A loop arginine, offering both a positive charge and a long side chain to lean against, stands out at this site on PurS, a subunit of phosphoribosylformylglycinamidine synthase from Cyanobacteriota. Strands, a helix and a second loop complete the surface. Every structure and binding effect described here was computed, so however believable, none is a measurement.

Target sequence: MSQKFNSRVYVTLRPSVLDTAGTAVESGLHQLGYQGVENVRIGKYIELSITAANKEEADQQLHAMCDQLLANPVIENYCFELIPVEE

Starting nanobody: QVQLQESGGGLVQAGGSLRLSCAASGSTFSNPIMGWYRQAPGKQRELLASISIFGTTKYADSVKDRFTISRDNAKNTVYLQINSLKPEDTAVYYCNSSEGYTKNDEDQYWGQGTQVTVSS

Backbone model:
Amino acid sequence: MSQKFNSRVYVTLRPSVLDTAGTAVESGLHQLGYQGVENVRIGKYIELSITAANKEEADQQLHAMCDQLLANPVIENYCFELIPVEE
Amino acid sequence: QVQLQESGGGLVQAGGSLRLSCAASGSTFSNPIMGWYRQAPGKQRELLASISIFGTTKYADSVKDRFTISRDNAKNTVYLQINSLKPEDTAVYYCNSSEGYTKNDEDQYWGQGTQVTVSS
């Protein structure tokens, strides 16, 4: 029997990659008076649902989707959670 | 920069158990993926177990019945319970932390290692 899972996928730039959007946000926050803010980093948050035979298969599919499309392995890292959808 | 400190290794009789600990420092953020590896003399370093910040665990087939990984996110600490130890488990055990699932070695951090020696 197959089962539905919701997933929250977090894609972040590798630490060594310059984050120009993060730098711009940090500068804006400094201009607004938040001088104690530093190291602003911006990533992607992706929500999706997937159907698989079990959690292990869903996990493997999520890894494959991240490796092939959702994250760029040259500049990004990822993590995700899987939440079974109760039927 | 994340720094990792392992502890809990030592000399133990075959059939015994050890609990390894690894504390992460140098970052105020989570360590999304943490894990344990080992390397015996003359062998390649091998992954034993990993655990995500959400609690998802994975084990190498060779150890899944004997080893248990866990973590305390509030302390940024990962643990490995190693039971029913055999002489072939003798190795240096390394803690690993990574910035997520990654193909890039430089986005991973390693401890100095702790020696586990199993006498027959």
């Amino acid at each position: 029997m197959s089962q539905k899972f919701n997933s929250r996928v977090y894609v972040t730039l590798r630490p060594s990659v310059l984050d120009t959007a993060g730098t711009a946000v940090e500068s804006g926050l400094h201009q607004l008076g938040y001088q104690g803010v530093e190291n602003v980093r911006i990533g992607k948050y992706i929500e999706l649902s997937i159907t698989a035979a079990n959690k292990e298969e869903a996990d493997q599919q999520l890894h494959a989707m991240c490796d092939q499309l959702l994250a760029n392995p040259v500049i990004e890292n990822y993590c995700f959670e899987l939440i079974p959808v109760e039927e | 920069q994340v720094q990792l400190q392992e502890s809990g290794g030592g000399l133990v009789q075959a059939g015994g158990s050890l609990r390894l600990s690894c504390a992460a420092s140098g970052s105020t953020f989570s360590n999304p993926i943490m894990g344990w590896y080992r390397q015996a003399p003359g062998k390649q370093r091998e992954l034993l177990a990993s655990i995500s910040i959400f609690g998802t665990t994975k084990y190498a087939d060779s150890v899944k019945d004997r080893f248990t990984i866990s973590r305390d996110n509030a302390k940024n600490t990962v643990y490995l319970q190693i039971n029913s130890l055999k002489p072939e488990d003798t190795a240096v055990y390394y803690c690993n932390s990574s910035e997520g699932y990654t193909k890039n070695d430089e986005d991973q951090y390693w401890g100095q290692g702790t020696q586990v020696t199993v006498s027959s």

Numbering runs sequentially along each chain, with no antibody scheme applied. The nanobody's CDR1 and CDR2 met the target's strand around Cys79, while CDR3 stretched from that strand to the arginine, Arg14. All mutations were in the nanobody, each round being built on and compared with the current lead, initially the starting design.

## Round 1: position 32

With p.Pro32Phe in CDR1, the nanobody was predicted to bind worse. The proline had rested against the target's Cys79, whereas phenylalanine found no lasting partner. Nearby contacts shifted too: the nanobody's Ile33 reached Cys79 and its Phe54 let go of it. The compact proline ring probably fitted this spot better.

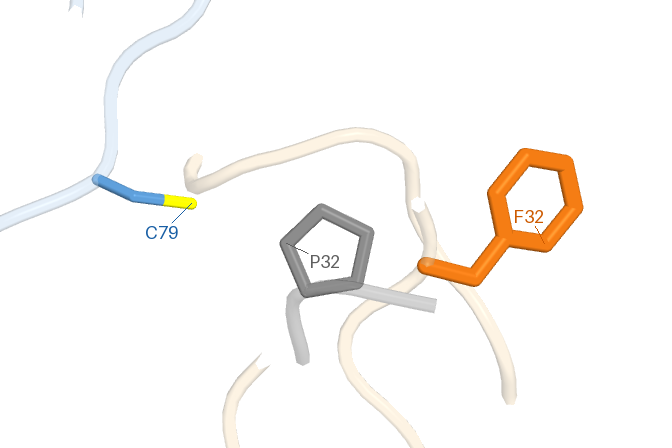
The p.Pro32Phe mutation beside Cys79, with the old side chain gray, the new one orange and target residues blue. In every panel, a dashed line is a polar contact in that particular model; some don't hold up in repeat predictions, and the text doesn't count them.

## Round 2: positions 56 and 104

Predicted affinity was far lower after p.Thr56Arg and p.Asn104Leu. Thr56 in CDR2 had only grazed the target's Asp59, while Asn104 in CDR3 had lain against Arg14 and hydrogen-bonded to the Pro73 backbone. Leucine's side chain cannot make such a bond, but the variant could not be placed reliably, and neither mutation could be singled out.

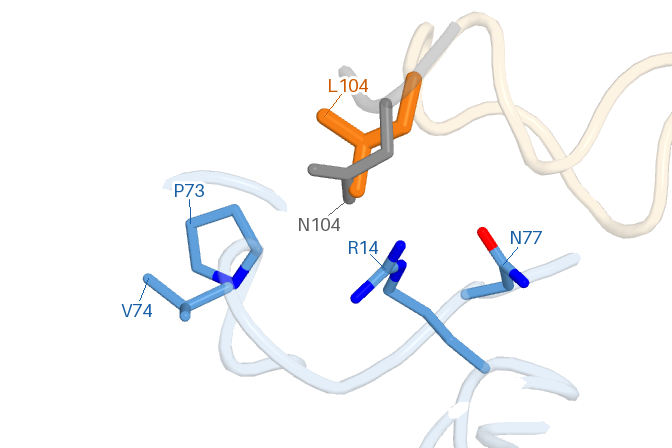
Position 104 in p.Asn104Leu, with target Arg14, Pro73, Val74 and Asn77.

## Round 3: position 56

The p.Thr56Asn mutation left predicted affinity about the same and was not kept. A marginal touch on the target's Asp59 gave way to a hydrogen bond with its Lys55. Such a peripheral bond may gain little over bonding to water.

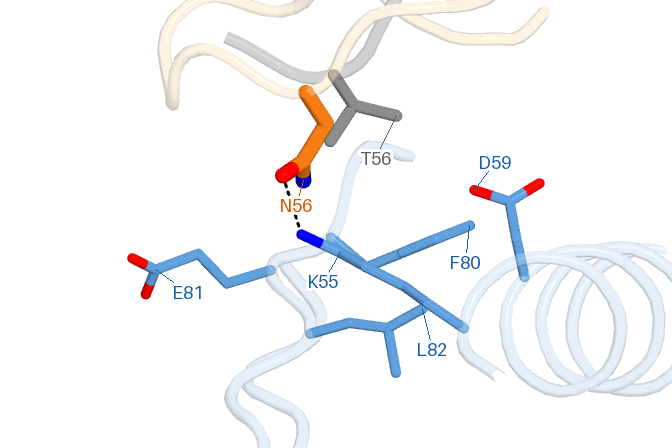
The p.Thr56Asn mutation near target Lys55 and Asp59.

## Round 4: position 101

The p.Tyr101Val variant was predicted to bind far worse. This CDR3 tyrosine had nestled among the target's His63, Tyr78, Cys79 and Phe80, with a main-chain hydrogen bond to Tyr78. Valine gave no dependable model of the complex, perhaps because a short, branched side chain could not span that largely aromatic patch.

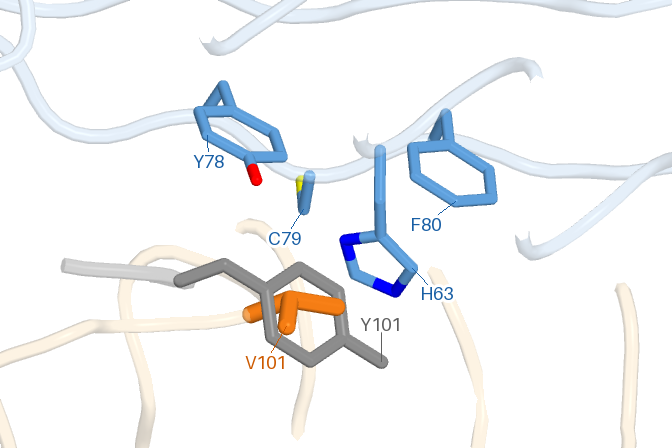
The p.Tyr101Val mutation with target His63, Tyr78, Cys79 and Phe80.

## Round 5: positions 101 and 107

Combining p.Tyr101Gly with p.Asp107Val gave a far lower predicted affinity. The tyrosine ring was removed along with a CDR3 carboxylate that had formed a salt bridge with the target's Arg14 and a hydrogen bond with Asn77. The binding arrangement became uncertain. Given round 4, losing the tyrosine might have been enough, leaving Asp107's importance unresolved.

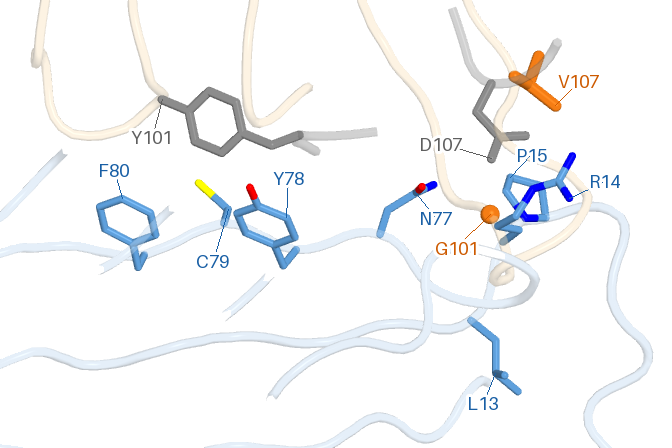
The p.Tyr101Gly and p.Asp107Val variant laid onto the earlier pose, near target Arg14, Pro15 and Asn77 to Phe80.

## Round 6: positions 31 and 104

Carrying p.Asn31Leu and p.Asn104Tyr, the nanobody was predicted to bind better, and it became the current lead with both mutations. Position 31 in CDR1 had no persistent target contact before or after. Tyr104 retained the asparagine's contact with the target's Arg14 and a hydrogen bond to the Pro73 backbone, although the nanobody's Glu99, Thr102 and Asp107 each lost contacts. An aromatic face suits arginine's flat, charged tip, but this round could not apportion the credit.

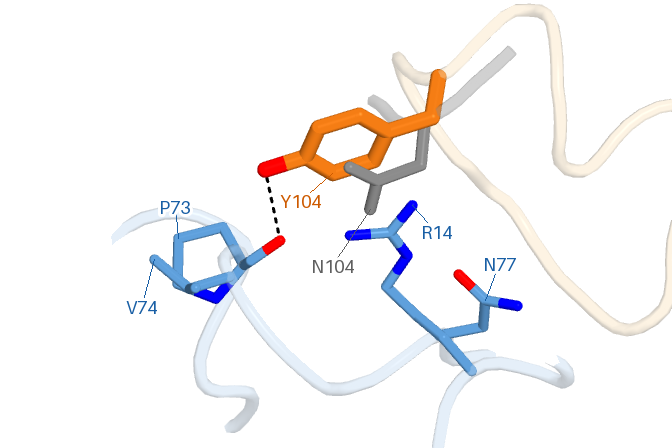
Position 104 in p.Asn104Tyr, with target Arg14, Pro73, Val74 and Asn77.

## Round 7: position 32

Predicted affinity fell with p.Pro32Gly. The proline's contact with the target's Cys79 disappeared, and glycine supplied nothing in its place. Since a larger residue had also fared worse, proline's particular shape, or its stiffening of CDR1, seemed to matter.

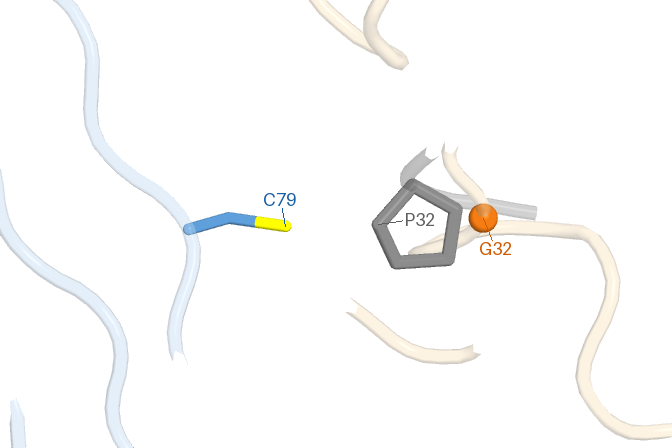
The p.Pro32Gly mutation beside target Cys79.

## Round 8: position 104

The p.Tyr104Ala variant was predicted to bind worse. Alanine only brushed the target's Arg14 and lost the hydrogen bond to the Pro73 backbone. The nanobody's Glu99 and Thr102 regained contacts with the target's Pro15 and Asn77, respectively, but these apparently did not make up for the tyrosine.

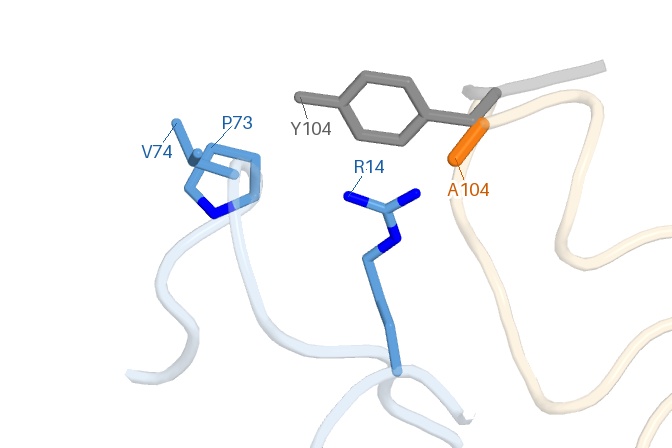
The p.Tyr104Ala mutation with target Arg14, Pro73 and Val74.

## Round 9: positions 54 and 100

Together, p.Phe54Tyr and p.Gly100Lys lowered predicted affinity sharply. Phe54 in CDR2 had covered the target's Tyr10, Cys79, Phe80 and Glu81, and Gly100 in CDR3 had skimmed Asn77 and Tyr78. No trustworthy placement emerged. Either the added hydroxyl or a long side chain where there had been none could have crowded the interface.

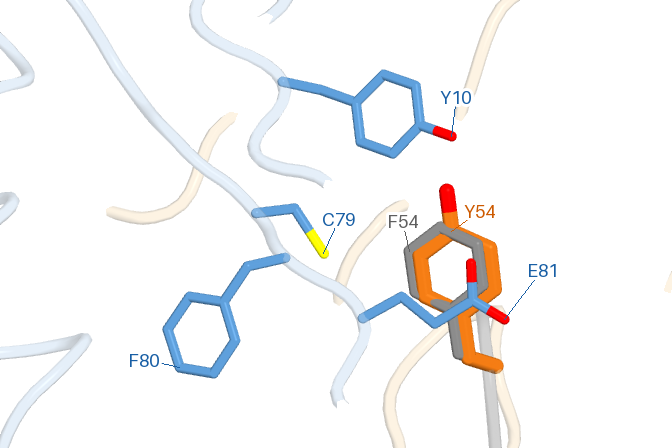
Position 54 in p.Phe54Tyr, laid onto the earlier pose, with target Tyr10, Cys79, Phe80 and Glu81.

## Round 10: position 101

For p.Tyr101Trp, predicted affinity was far lower. In the current lead, the tyrosine lay against the target's His63, Tyr78 and Cys79, whereas the tryptophan variant had no reliable docked position. With both smaller and larger replacements faring badly, the patch appeared to require a close fit as well as a ring.

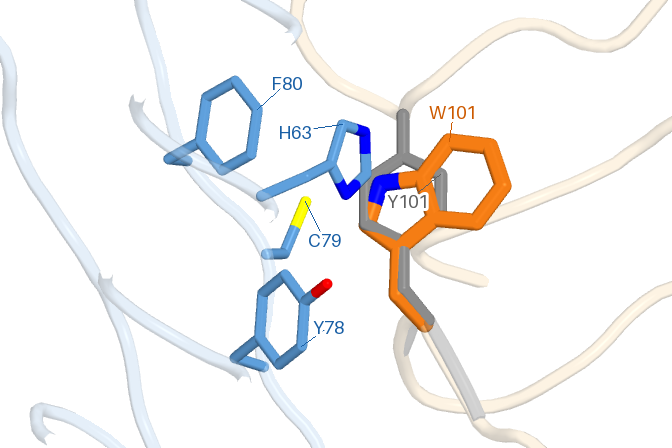
The p.Tyr101Trp mutation with target His63, Tyr78, Cys79 and Phe80.

## Round 11: position 102

The p.Thr102Arg variant was predicted to bind far better and became the current lead. This CDR3 threonine had scarcely reached the target's Asn77. Arginine formed a salt bridge with Asp67, hydrogen-bonded to the backbone of Cys66, Asp67, Ala71, Asn72 and Glu76, and lay along Ala71, Pro73 and Tyr78. Its own main chain bonded to Asn77, and the neighbouring nanobody residue Tyr101 gained contacts with Asn77 and Phe80.

Where a helix runs into a loop, backbone carbonyls often lack partners. Arginine's guanidinium group donates hydrogen bonds in several directions, which probably suited this niche.

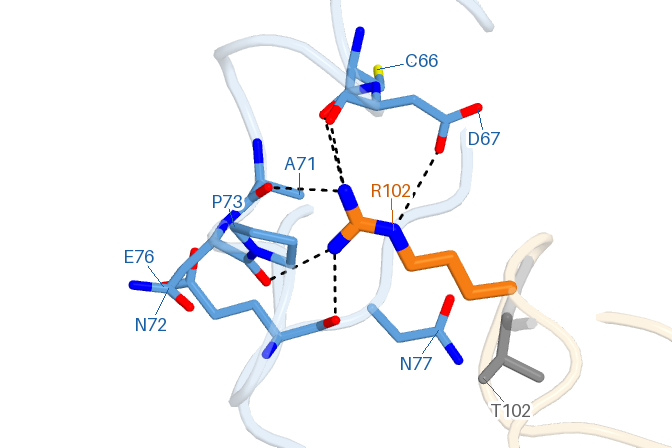
The p.Thr102Arg mutation among target Cys66, Asp67, Ala71, Asn72, Pro73, Glu76 and Asn77.

## Round 12: positions 102 and 109

A far lower predicted affinity followed p.Arg102Lys and p.Tyr109Phe. Lysine kept the salt bridge to the target's Asp67 and the contact with Pro73, but lost the web of backbone hydrogen bonds. Position 109 in CDR3 stayed clear of the target with either residue. The arginine's loss was therefore the likelier cause, though it was not isolated, suggesting that charge alone was insufficient.

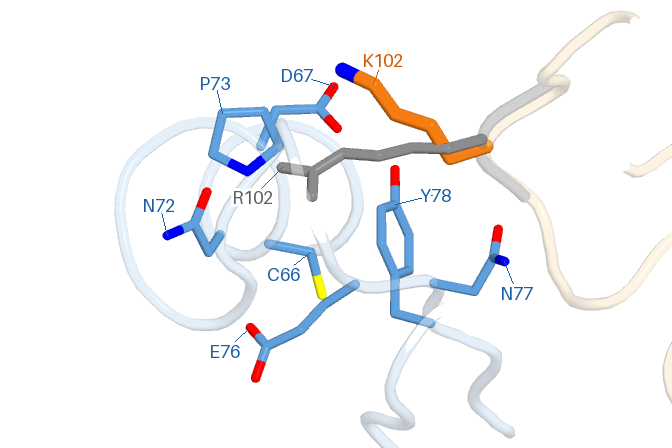
Position 102 in p.Arg102Lys, with target Cys66, Asp67, Asn72, Pro73 and Glu76 to Tyr78.

## Round 13: position 106

Predicted affinity was essentially unchanged by p.Glu106Ser in CDR3, and the glutamate stayed. Its salt bridge with the target's Arg14 became a hydrogen bond. The nanobody's Asp107 also paired with that arginine, which may have made a second negative charge dispensable.

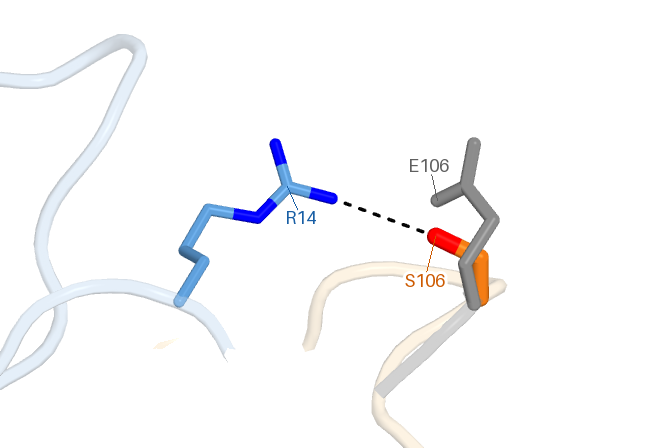
The p.Glu106Ser mutation beside target Arg14.

## Round 14: position 54

With p.Phe54Ala, the design was predicted to bind worse. Alanine still touched the target's Glu81 but fell short of Tyr10, Cys79 and Phe80. The broad phenyl ring probably helped by shielding this strand surface from water.

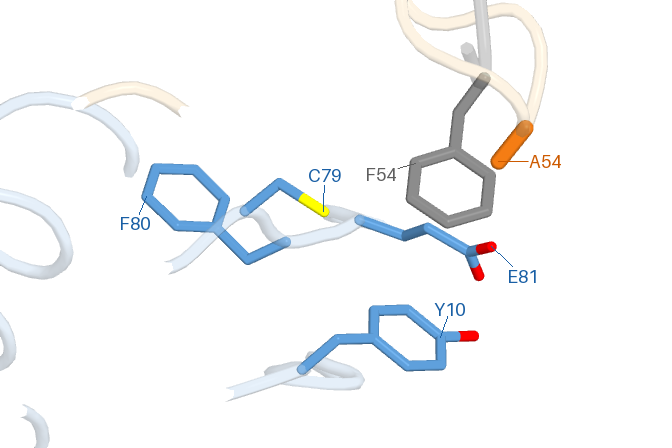
The p.Phe54Ala mutation with target Tyr10, Cys79, Phe80 and Glu81.

## Round 15: position 104

The p.Tyr104Asp mutation made predicted affinity far lower. In the current lead, tyrosine leaned on the target's Arg14 and Asn77 and hydrogen-bonded to the backbone of Pro73 and Glu76. Aspartate exchanged all this for a salt bridge with Arg14. The nanobody's Arg102 also lost its bond to Cys66 and sat near the like-charged Arg14. Charge pairing seemed a poor substitute for the ring and hydroxyl.

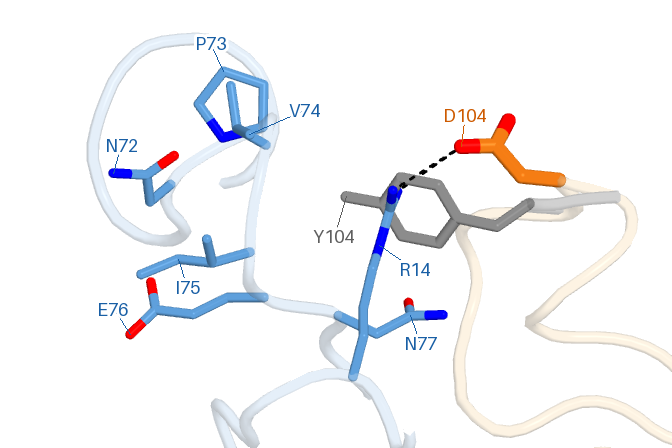
The p.Tyr104Asp mutation with target Arg14 and Asn72 to Asn77.

## Round 16: position 104

Restoring the starting residue through p.Tyr104Asn gave a design predicted to bind far worse. Asparagine now made only glancing contact with the target's Arg14 and no bonds to the Pro73 or Glu76 backbone. New hydrogen bonds from the nanobody's Glu106 and Asp107 did not compensate. This single change supported Tyr104 as the useful part of round 6, at least with Arg102 present.

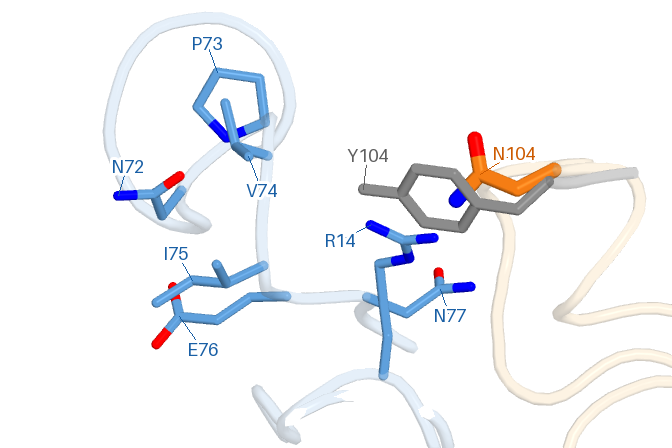
The p.Tyr104Asn mutation with target Arg14 and Asn72 to Asn77.

## Round 17: positions 32 and 54

Predicted affinity dropped steeply with p.Pro32Thr and p.Phe54Leu. Threonine lost the proline's contact with the target's Cys79, while leucine reached Tyr10 and Glu81 but missed Cys79 and Phe80. Both residues thus withdrew from Cys79, although their separate effects could not be told apart.

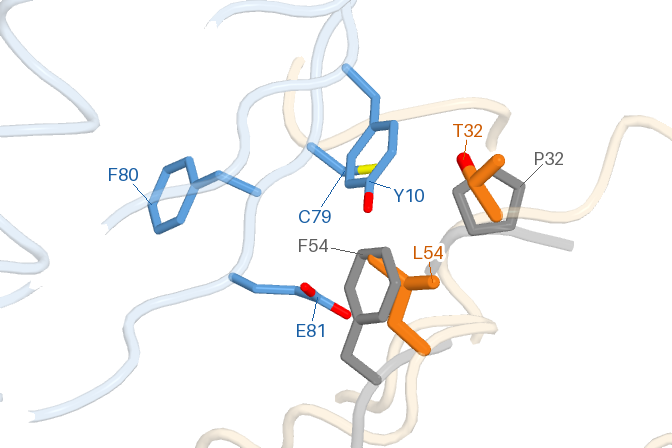
The p.Pro32Thr and p.Phe54Leu mutations with target Tyr10, Cys79, Phe80 and Glu81.

## What the target wants

The best design came from round 11 and carried p.Asn31Leu, p.Thr102Arg and p.Asn104Tyr. Its interface was modelled with confidence, and it was predicted to bind far better than the starting nanobody.

Final sequence: QVQLQESGGGLVQAGGSLRLSCAASGSTFSLPIMGWYRQAPGKQRELLASISIFGTTKYADSVKDRFTISRDNAKNTVYLQINSLKPEDTAVYYCNSSEGYRKYDEDQYWGQGTQVTVSS

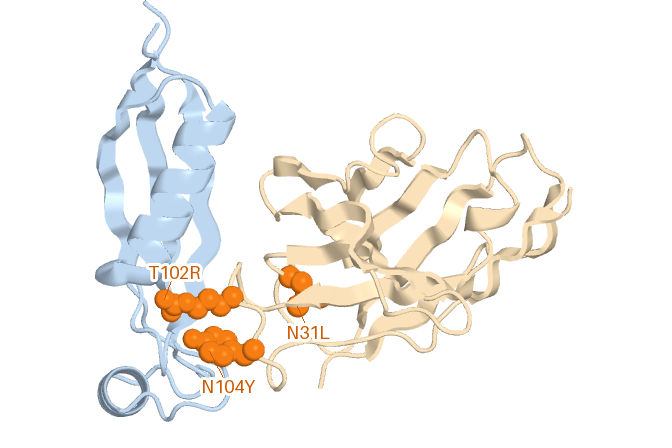
The final complex, with the target pale blue, the nanobody pale orange and side chains that differ from the start as orange spheres.

The predictions favored a CDR3 built around Tyr101, Arg102 and Tyr104. Tyr101 fitted between the target's His63 and its Tyr78 to Phe80 strand. Arg102 supplied hydrogen-bond donors to the helix end and adjoining loop while pairing with Asp67. Tyr104 offered a ring to Arg14 and a hydroxyl to the nearby loop backbone. Outside CDR3, the predictions favored compact Pro32 and aromatic Phe54 over the target's Cys79.

The nanobody's Lys58 and Asp107 formed salt bridges with the target's Asp59 and Arg14, respectively, but neither was tested alone, nor was Leu31. Nanobody positions 56 and 106 tolerated the small polar replacements tried singly.

The predictions argued against resizing residue 101, replacing Pro32, trimming the rings at 54 or 104, and relying on a salt bridge where a side chain could instead match the target's shape and bond to its backbone.